# Fitting a nanobody to a bacterial imine deaminase

How does a binder cover a surface that mixes hydrophobic and charged groups? This site on a bacterial reactive intermediate/imine deaminase is mostly helical, with alanines and phenylalanines among glutamates and arginines, and an adjoining glycine-rich loop. Burying nonpolar surface is favourable, but burying an unpaired charge is costly. All structures and outcomes here are computed predictions, not assay measurements.

Target sequence: MSAKQPIHGAGVPASPIGRCNAPAIRAGDFVFLSAQSSTDAGGRIVPDTLEAEMARAFANIERILSAAGAGLSDVVQLRAYLDDPADLAEFNRLYPRFVSEPYPARTTLTGCLAGVVRFSADVVAYAPRASSER

Starting nanobody: QVQLVESGGGLVQPGRSLRLSCAASGYIASYLNKAWYRQAPGKQRELVASIIIGVFTEYADSVKGRFTISRDNGKNTVYLQMNSLKPEDTAVYYCNVGFGLYWGQGTQVTVSS

Backbone model:
Amino acid sequence: MSAKQPIHGAGVPASPIGRCNAPAIRAGDFVFLSAQSSTDAGGRIVPDTLEAEMARAFANIERILSAAGAGLSDVVQLRAYLDDPADLAEFNRLYPRFVSEPYPARTTLTGCLAGVVRFSADVVAYAPRASSER
Amino acid sequence: QVQLVESGGGLVQPGRSLRLSCAASGYIASYLNKAWYRQAPGKQRELVASIIIGVFTEYADSVKGRFTISRDNGKNTVYLQMNSLKPEDTAVYYCNVGFGLYWGQGTQVTVSS
């Protein structure tokens, strides 16, 4: 309905699919992001180490959140996707570099990216606009 | 309260060095992207350097090899080391966080004889 608003802004990454999903949708106080991966500004996949792919994916998430006036500290739910289950321990070691306490509720799935990227994540952020008027 | 505070600007001779600092306070310290932009009189603000959590750095072609962006672990501070300064580097330098979301007030760098 009218409460479902796409997020727009300079530098918001293009979807790799191109036409089937928005980078993010605001509904009330919440912002819902499509999963982000290690992609450049044109949506092209940039394969790399797990750490580098995480950094690029989280930077893409931050870019989208910033267009909504929010940041990673506003994330309340995160779903992490890892291609190789063997990366789980390293992922958990690196993860606190990108998010901070209090940590979002998290689901972690492995074996799910078909060799395309090592890491992907989607998030929901709590970013109320009415409270900023004070 | 969110604030970005730049320091380290000044007047220097060509060929000298300056180090700019940007201290972030409040929740903006947790942003992954930090950057330096500059704006010379009559010109558009341009990206000078950016850093994403210390993993990725990007530089304008005009400063590559002369300027280095870095961050201090444990501090909410990002630096721009500016070596071999040229008169064309004269500008107000701005700290930026969150891909254009938050800006500092700017610090003047003047390179002249």
């Amino acid at each position: 309905m009218s409460a479902k608003q796409p997020i727009h802004g300079a530098g918001v990454p293009a979807s790799p699919i191109g036409r089937c999903n928005a980078p993010a949708i605001r509904a009330g106080d919440f912002v819902f992001l499509s999963a982000q991966s290690s992609t450049d500004a044109g949506g092209r996949i940039v394969p790399d180490t797990l750490e580098a792919e995480m950094a690029r994916a989280f930077a893409n998430i931050e870019r989208i959140l910033s267009a909504a006036g929010a940041g990673l500290s506003d994330v309340v739910q995160l779903r992490a996707y890892l291609d190789d289950p063997a990366d789980l321990a390293e992922f958990n070691r690196l993860y606190p570099r990108f998010v901070s306490e209090p940590y979002p509720a998290r689901t972690t799935l492995t074996g799910c990216l078909a060799g395309v990227v090592r890491f992907s994540a989607d998030v929901v952020a709590y970013a109320p606009r009415a409270s900023s008027e004070r | 309260q969110v604030q970005l505070v730049e320091s380290g600007g000044g007047l220097v001779q060509p060929g000298r060095s300056l180090r700019l600092s940007c201290a972030a306070s409040g929740y903006i310290a947790s942003y992954l992207n930090k950057a330096w932009y500059r704006q010379a009189p009559g010109k558009q603000r341009e990206l000078v350097a950016s850093i994403i959590i210390g993993v990725f750095t990007e530089y304008a072609d005009s400063v590559k090899g002369r300027f280095t962006i870095s961050r201090d672990n444990g501090k909410n501070t990002v630096y721009l080391q500016m070596n071999s300064l040229k008169p064309e580097d004269t500008a107000v330098y701005y700290c930026n966080v969150g891909f254009g979301l938050y800006w500092g007030q700017g610090t003047q760098v003047t390179v002249s004889s």

Numbering is sequential along each chain, not by an antibody scheme. Mutations are always in the binder, and each candidate is compared with its parent, the best design so far.

## Y31F and L32P

What's the verdict on Y31F with L32P?

Prediction: Unfavourable, with much weaker binding. In the parent's CDR1, Y31 hydrogen-bonds to the backbone of target A70 and G71, while L32 lies against target F58, E62, L72 and F98. Phenylalanine lacks the hydroxyl, and proline lacks a backbone NH. Either could explain why no reliable pose emerges.

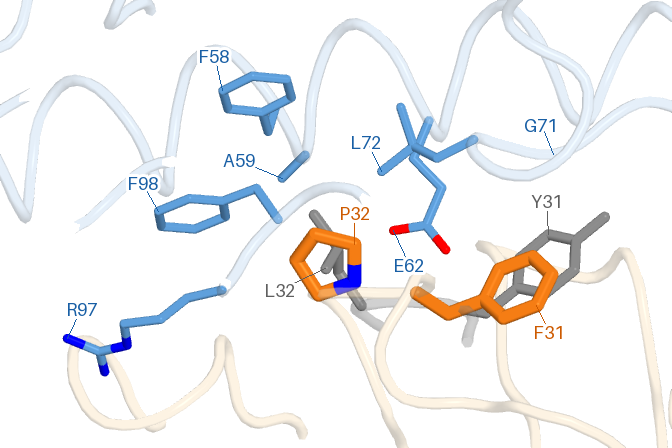
Y31F and L32P near target F58, E62, G71 and L72, with old side chains gray, new ones orange and target residues blue. Dashes in these pictures mark polar contacts in a single prediction; the text goes by what most predictions agree on, which may be fewer bonds.

## Y31R and F56E

True or false: Y31R with F56E changes binding very little.

Prediction: False; binding deteriorates sharply. The parent's F56, in CDR2, covers target A52, A55 and R56. Glutamate might pair with that arginine but probably suits the alanines poorly, and binder position 31 loses its ring too. The candidate has no convincing placement.

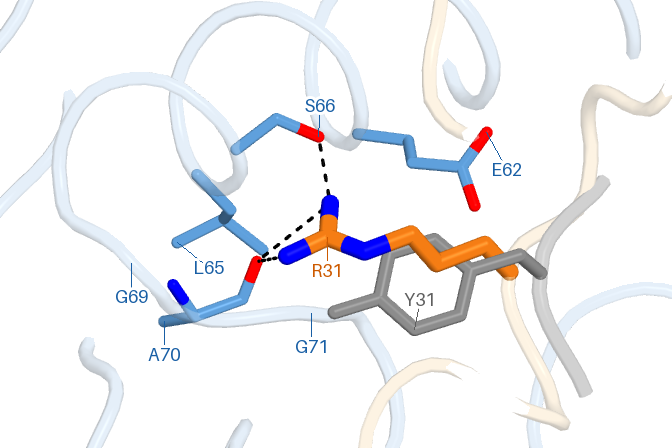
Y31R near target E62, S66, A70 and G71.

## N33M and F56I

Does N33M with F56I improve binding, or is it a liability?

Prediction: Neither; it's about neutral, and the parent stays. Binder M33 keeps the hydrogen bond to target E62, which uses the binder's backbone. Binder I56 touches only target R56, and Y31 loses its bond to target G71. Binder I52 and V55 gain target A55 and E51 respectively, perhaps compensating.

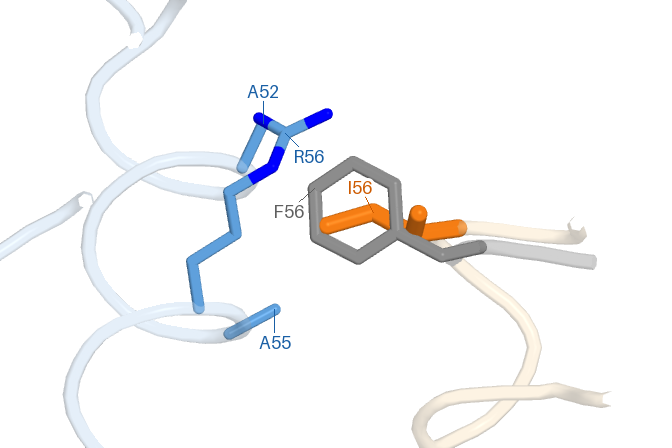
F56I beside target A52, A55 and R56.

## L32E and F99L

Is L32E with F99L harmful or helpful?

Prediction: Very harmful, apparently. No dependable complex is found. Glutamate would bring charge into a hydrophobic patch beside target E62. In CDR3, leucine also replaces the ring that spans target A59, E62 and R63, so the cause is unresolved.

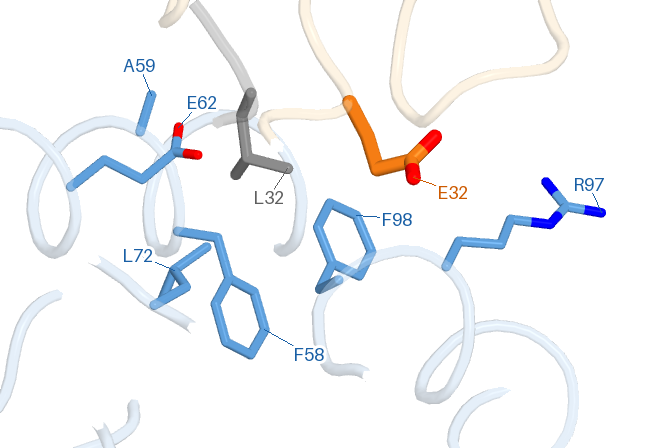
L32E among target F58, E62, L72 and F98.

## F99T and L101N

Rate F99T with L101N as positive, negative or null for affinity.

Prediction: Strongly negative, most likely. The parent's F99 and L101 rest on one target helix, L101 against its S66. Smaller, polar replacements plausibly cover it less well, and the binder's position becomes uncertain.

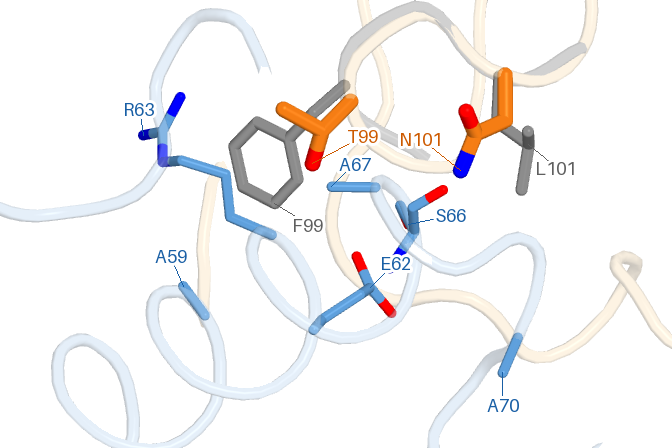
F99T and L101N, laid onto the parent's pose, near target A59, E62, R63 and S66.

## Y31K and I53L

What's the verdict on Y31K with I53L?

Prediction: Unfavourable, with far weaker binding. Lysine gives up the ring lying against target E62 and G71, while leucine reshapes the contact with target R97 and F98. The first is the greater chemical change, but without a trustworthy pose the contacts cannot separate them.

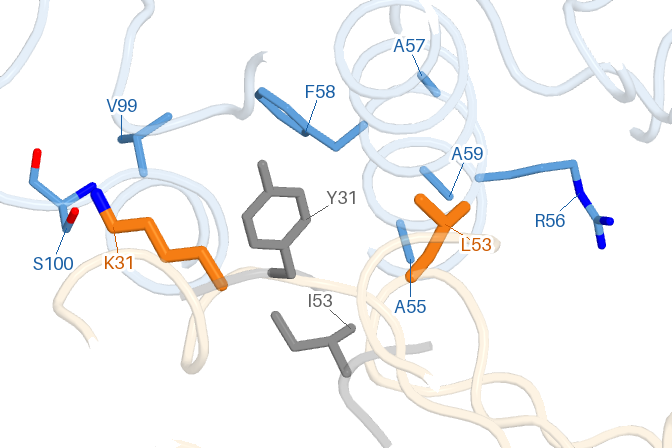
Y31K and I53L, laid onto the parent's pose, with target A55, R56, F58 and A59.

## S30W and F99Y

True or false: S30W with F99Y leaves binding much as it is.

Prediction: False; binding falls steeply. The parent's S30 only grazes target E62 and S73. Tryptophan may crowd that edge, or the added hydroxyl at binder position 99 may fit badly. No clear binding mode remains to show which.

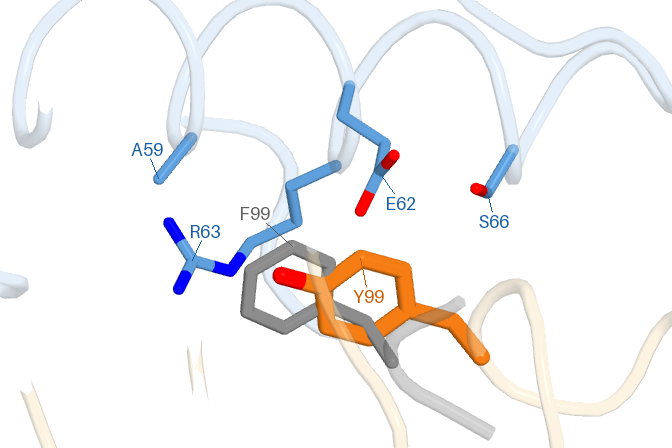
F99Y beside target A59, E62, R63 and S66.

## I53L and G54D

Does I53L with G54D improve binding, or is it a liability?

Prediction: It improves binding, and this candidate becomes the parent. Binder L53 retains target R97 and F98. Where glycine made no steady contact, D54 forms a salt bridge with target R97, plausibly the gain despite the nearby like charge of target E51. Binder V55 also reaches that glutamate. Since L53 is tolerated here, Y31K looks the likelier cause of the earlier loss.

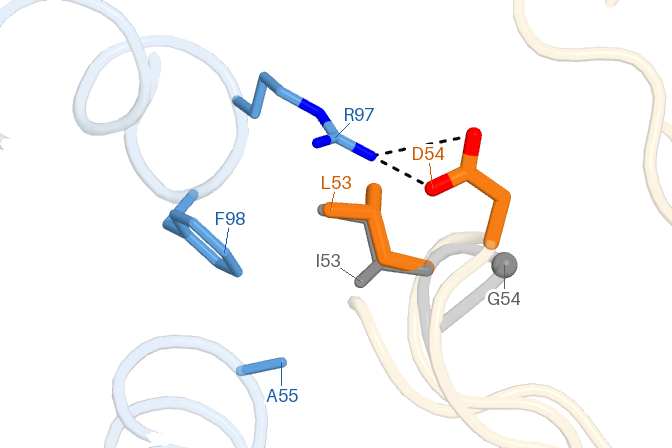
I53L and G54D near target A55, R97 and F98.

## V55H and F99L

Is V55H with F99L harmful or helpful?

Prediction: Distinctly harmful, apparently, by a wide margin. Histidine puts a polar ring where valine meets target E51 and A55, and the complex is no longer well defined. F99L again accompanies a large loss, suggesting that its ring matters, though the mutation is never tested alone.

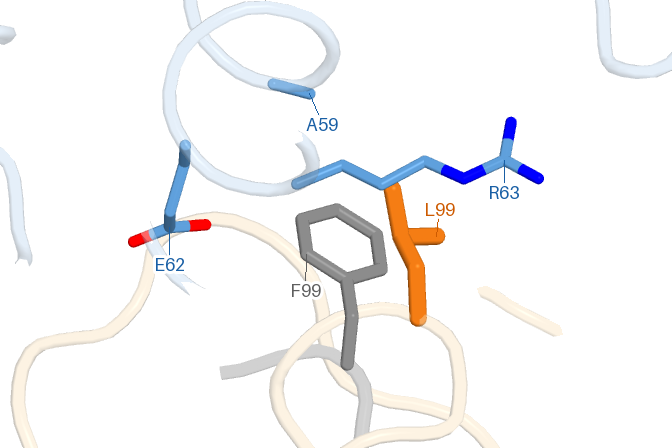
F99L beside target A59, E62 and R63.

## Y31D and L32W

Rate Y31D with L32W as positive, negative or null for affinity.

Prediction: Heavily negative, most likely. Aspartate could repel target E62, and tryptophan may overfill the space between target F58, L72 and F98. Both explanations are inferences, since no credible pose results.

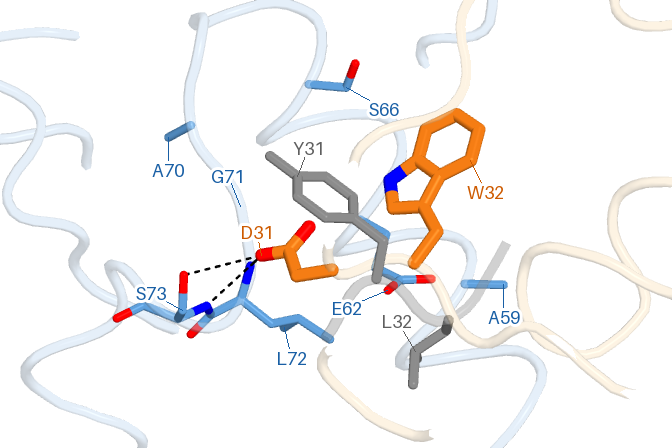
Y31D and L32W near target E62, A70, G71 and L72.

## L32F and F56Y

What's the verdict on L32F with F56Y?

Prediction: Unfavourable, with greatly weakened binding. Even these modest changes leave no reliable placement. Binder position 32 may need leucine's shape as well as its hydrophobicity, although the new hydroxyl near target A52, A55 and R56 could also be responsible.

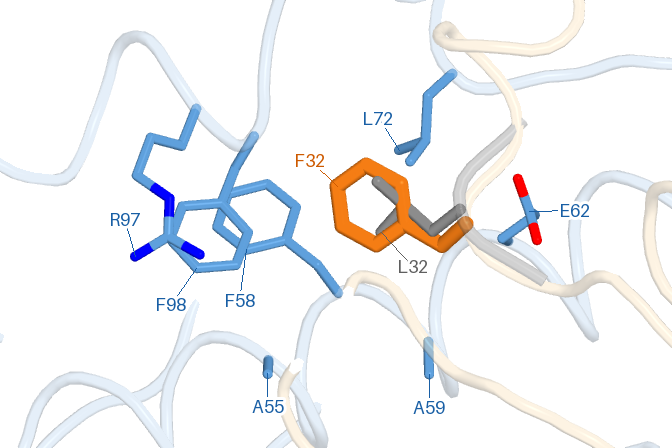
L32F among target F58, E62, L72 and F98.

## N33Q and L101R

True or false: N33Q with L101R has little effect on binding.

Prediction: False; binding improves, and both mutations are carried forward. Binder Q33 preserves the backbone bond to target E62. Leucine merely touches target S66 and G69, whereas R101 lies along target G69 and A70 and hydrogen-bonds to their backbone. Arginine suits exposed carbonyls, so this probably offsets binder Y27 losing its contacts with target G71 and D74.

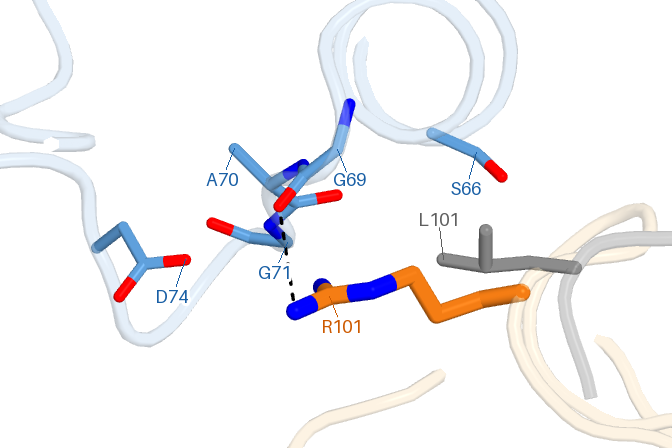
L101R near target S66, G69, A70 and D74.

## V55I and F56I

Does V55I with F56I improve binding, or is it a liability?

Prediction: It improves binding, giving a new parent. One carbon larger than valine, binder I55 adds target A52 and F98 to E51 and A55. Binder I56 releases target A52 but keeps A55 and R56. Binder I52 gains target A55, and D54 no longer sits close to target E51. F56I earlier appeared in a neutral pair, which hints at V55I or the combination as the source.

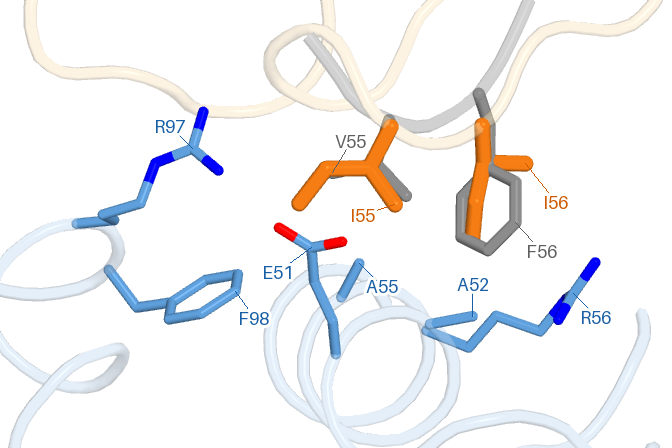
V55I and F56I near target E51, A52, A55, R56 and F98.

## Y31H and I55R

Is Y31H with I55R harmful or helpful?

Prediction: Severely harmful, apparently. Binder R55 forms a salt bridge with target E51 but abandons target A52, A55 and F98. Binder H31 keeps target E62 and loses G71. Lost packing seems to outweigh both the ion pair and binder Y27's renewed bonds to target G71 and D74.

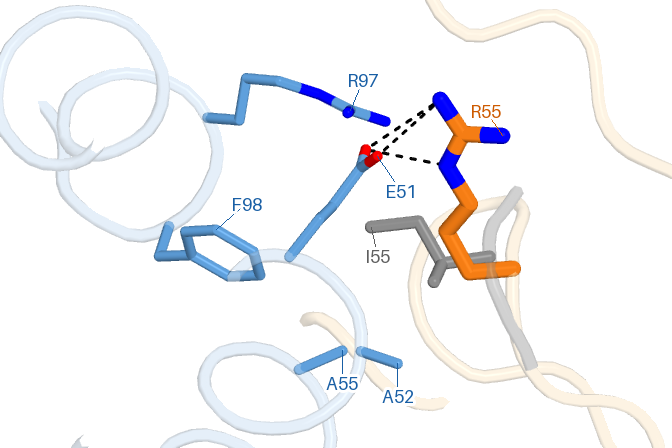
I55R near target E51, A52, A55 and F98.

## I55T and I56Y

Rate I55T with I56Y as positive, negative or null for affinity.

Prediction: Strongly negative, most likely. Binder Y56 adds hydrogen bonds to target D48 and the A52 backbone. However, T55 touches only target A55, a contact that binder I52 loses. Again, new polar contacts seem insufficient to replace hydrophobic coverage.

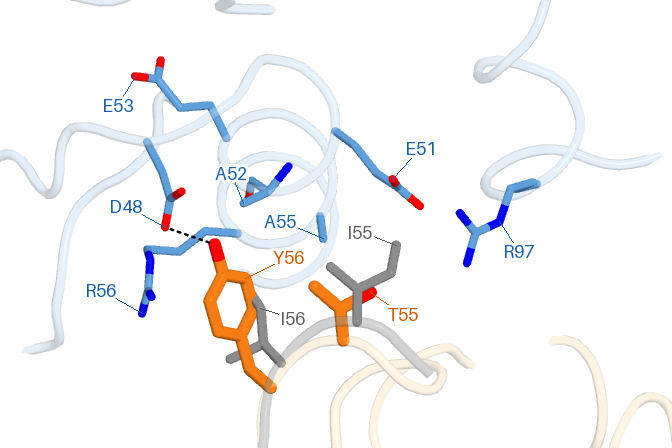
I55T and I56Y near target D48, A52, A55 and R56.

## What this target wants

The best design carries N33Q, I53L, G54D, V55I, F56I and L101R. It is predicted to bind far better than the start, with moderate confidence in the modelled interface.

Final nanobody: QVQLVESGGGLVQPGRSLRLSCAASGYIASYLQKAWYRQAPGKQRELVASIILDIITEYADSVKGRFTISRDNGKNTVYLQMNSLKPEDTAVYYCNVGFGRYWGQGTQVTVSS

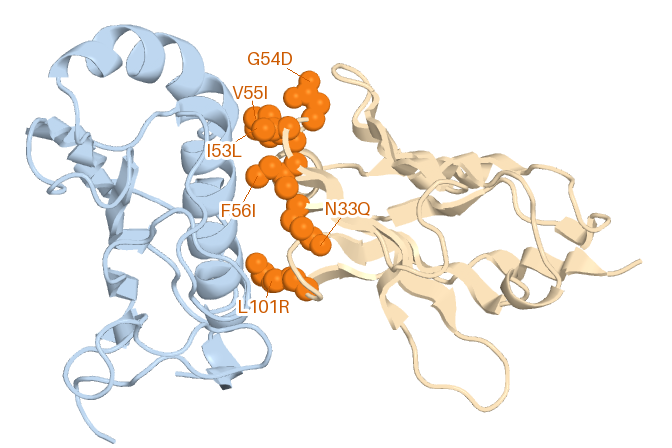
The final complex, with the target pale blue, the binder pale orange and side chains that differ from the start as orange spheres.

The predictions favour keeping binder Y31, L32 and F99 around target E62, with leucine in the F58, L72 and F98 patch. Every candidate replacing one of these fares much worse, though always with a second mutation present. Binder position 33 bonds through its backbone and appears more permissive.

In CDR2, they favour aliphatic side chains at 52, 53, 55 and 56, with isoleucine at 55 reaching across target A52, A55 and F98. Charges fit at the edges: binder D54 against target R97, and binder R101 against the backbone of target G69 and A70.

They disfavour polar or charged residues at binder 55, glutamate or tyrosine at 56, and proline, charge or aromatic bulk at 32. Here, a new hydrogen bond or salt bridge looks worthwhile when the hydrophobic packing survives.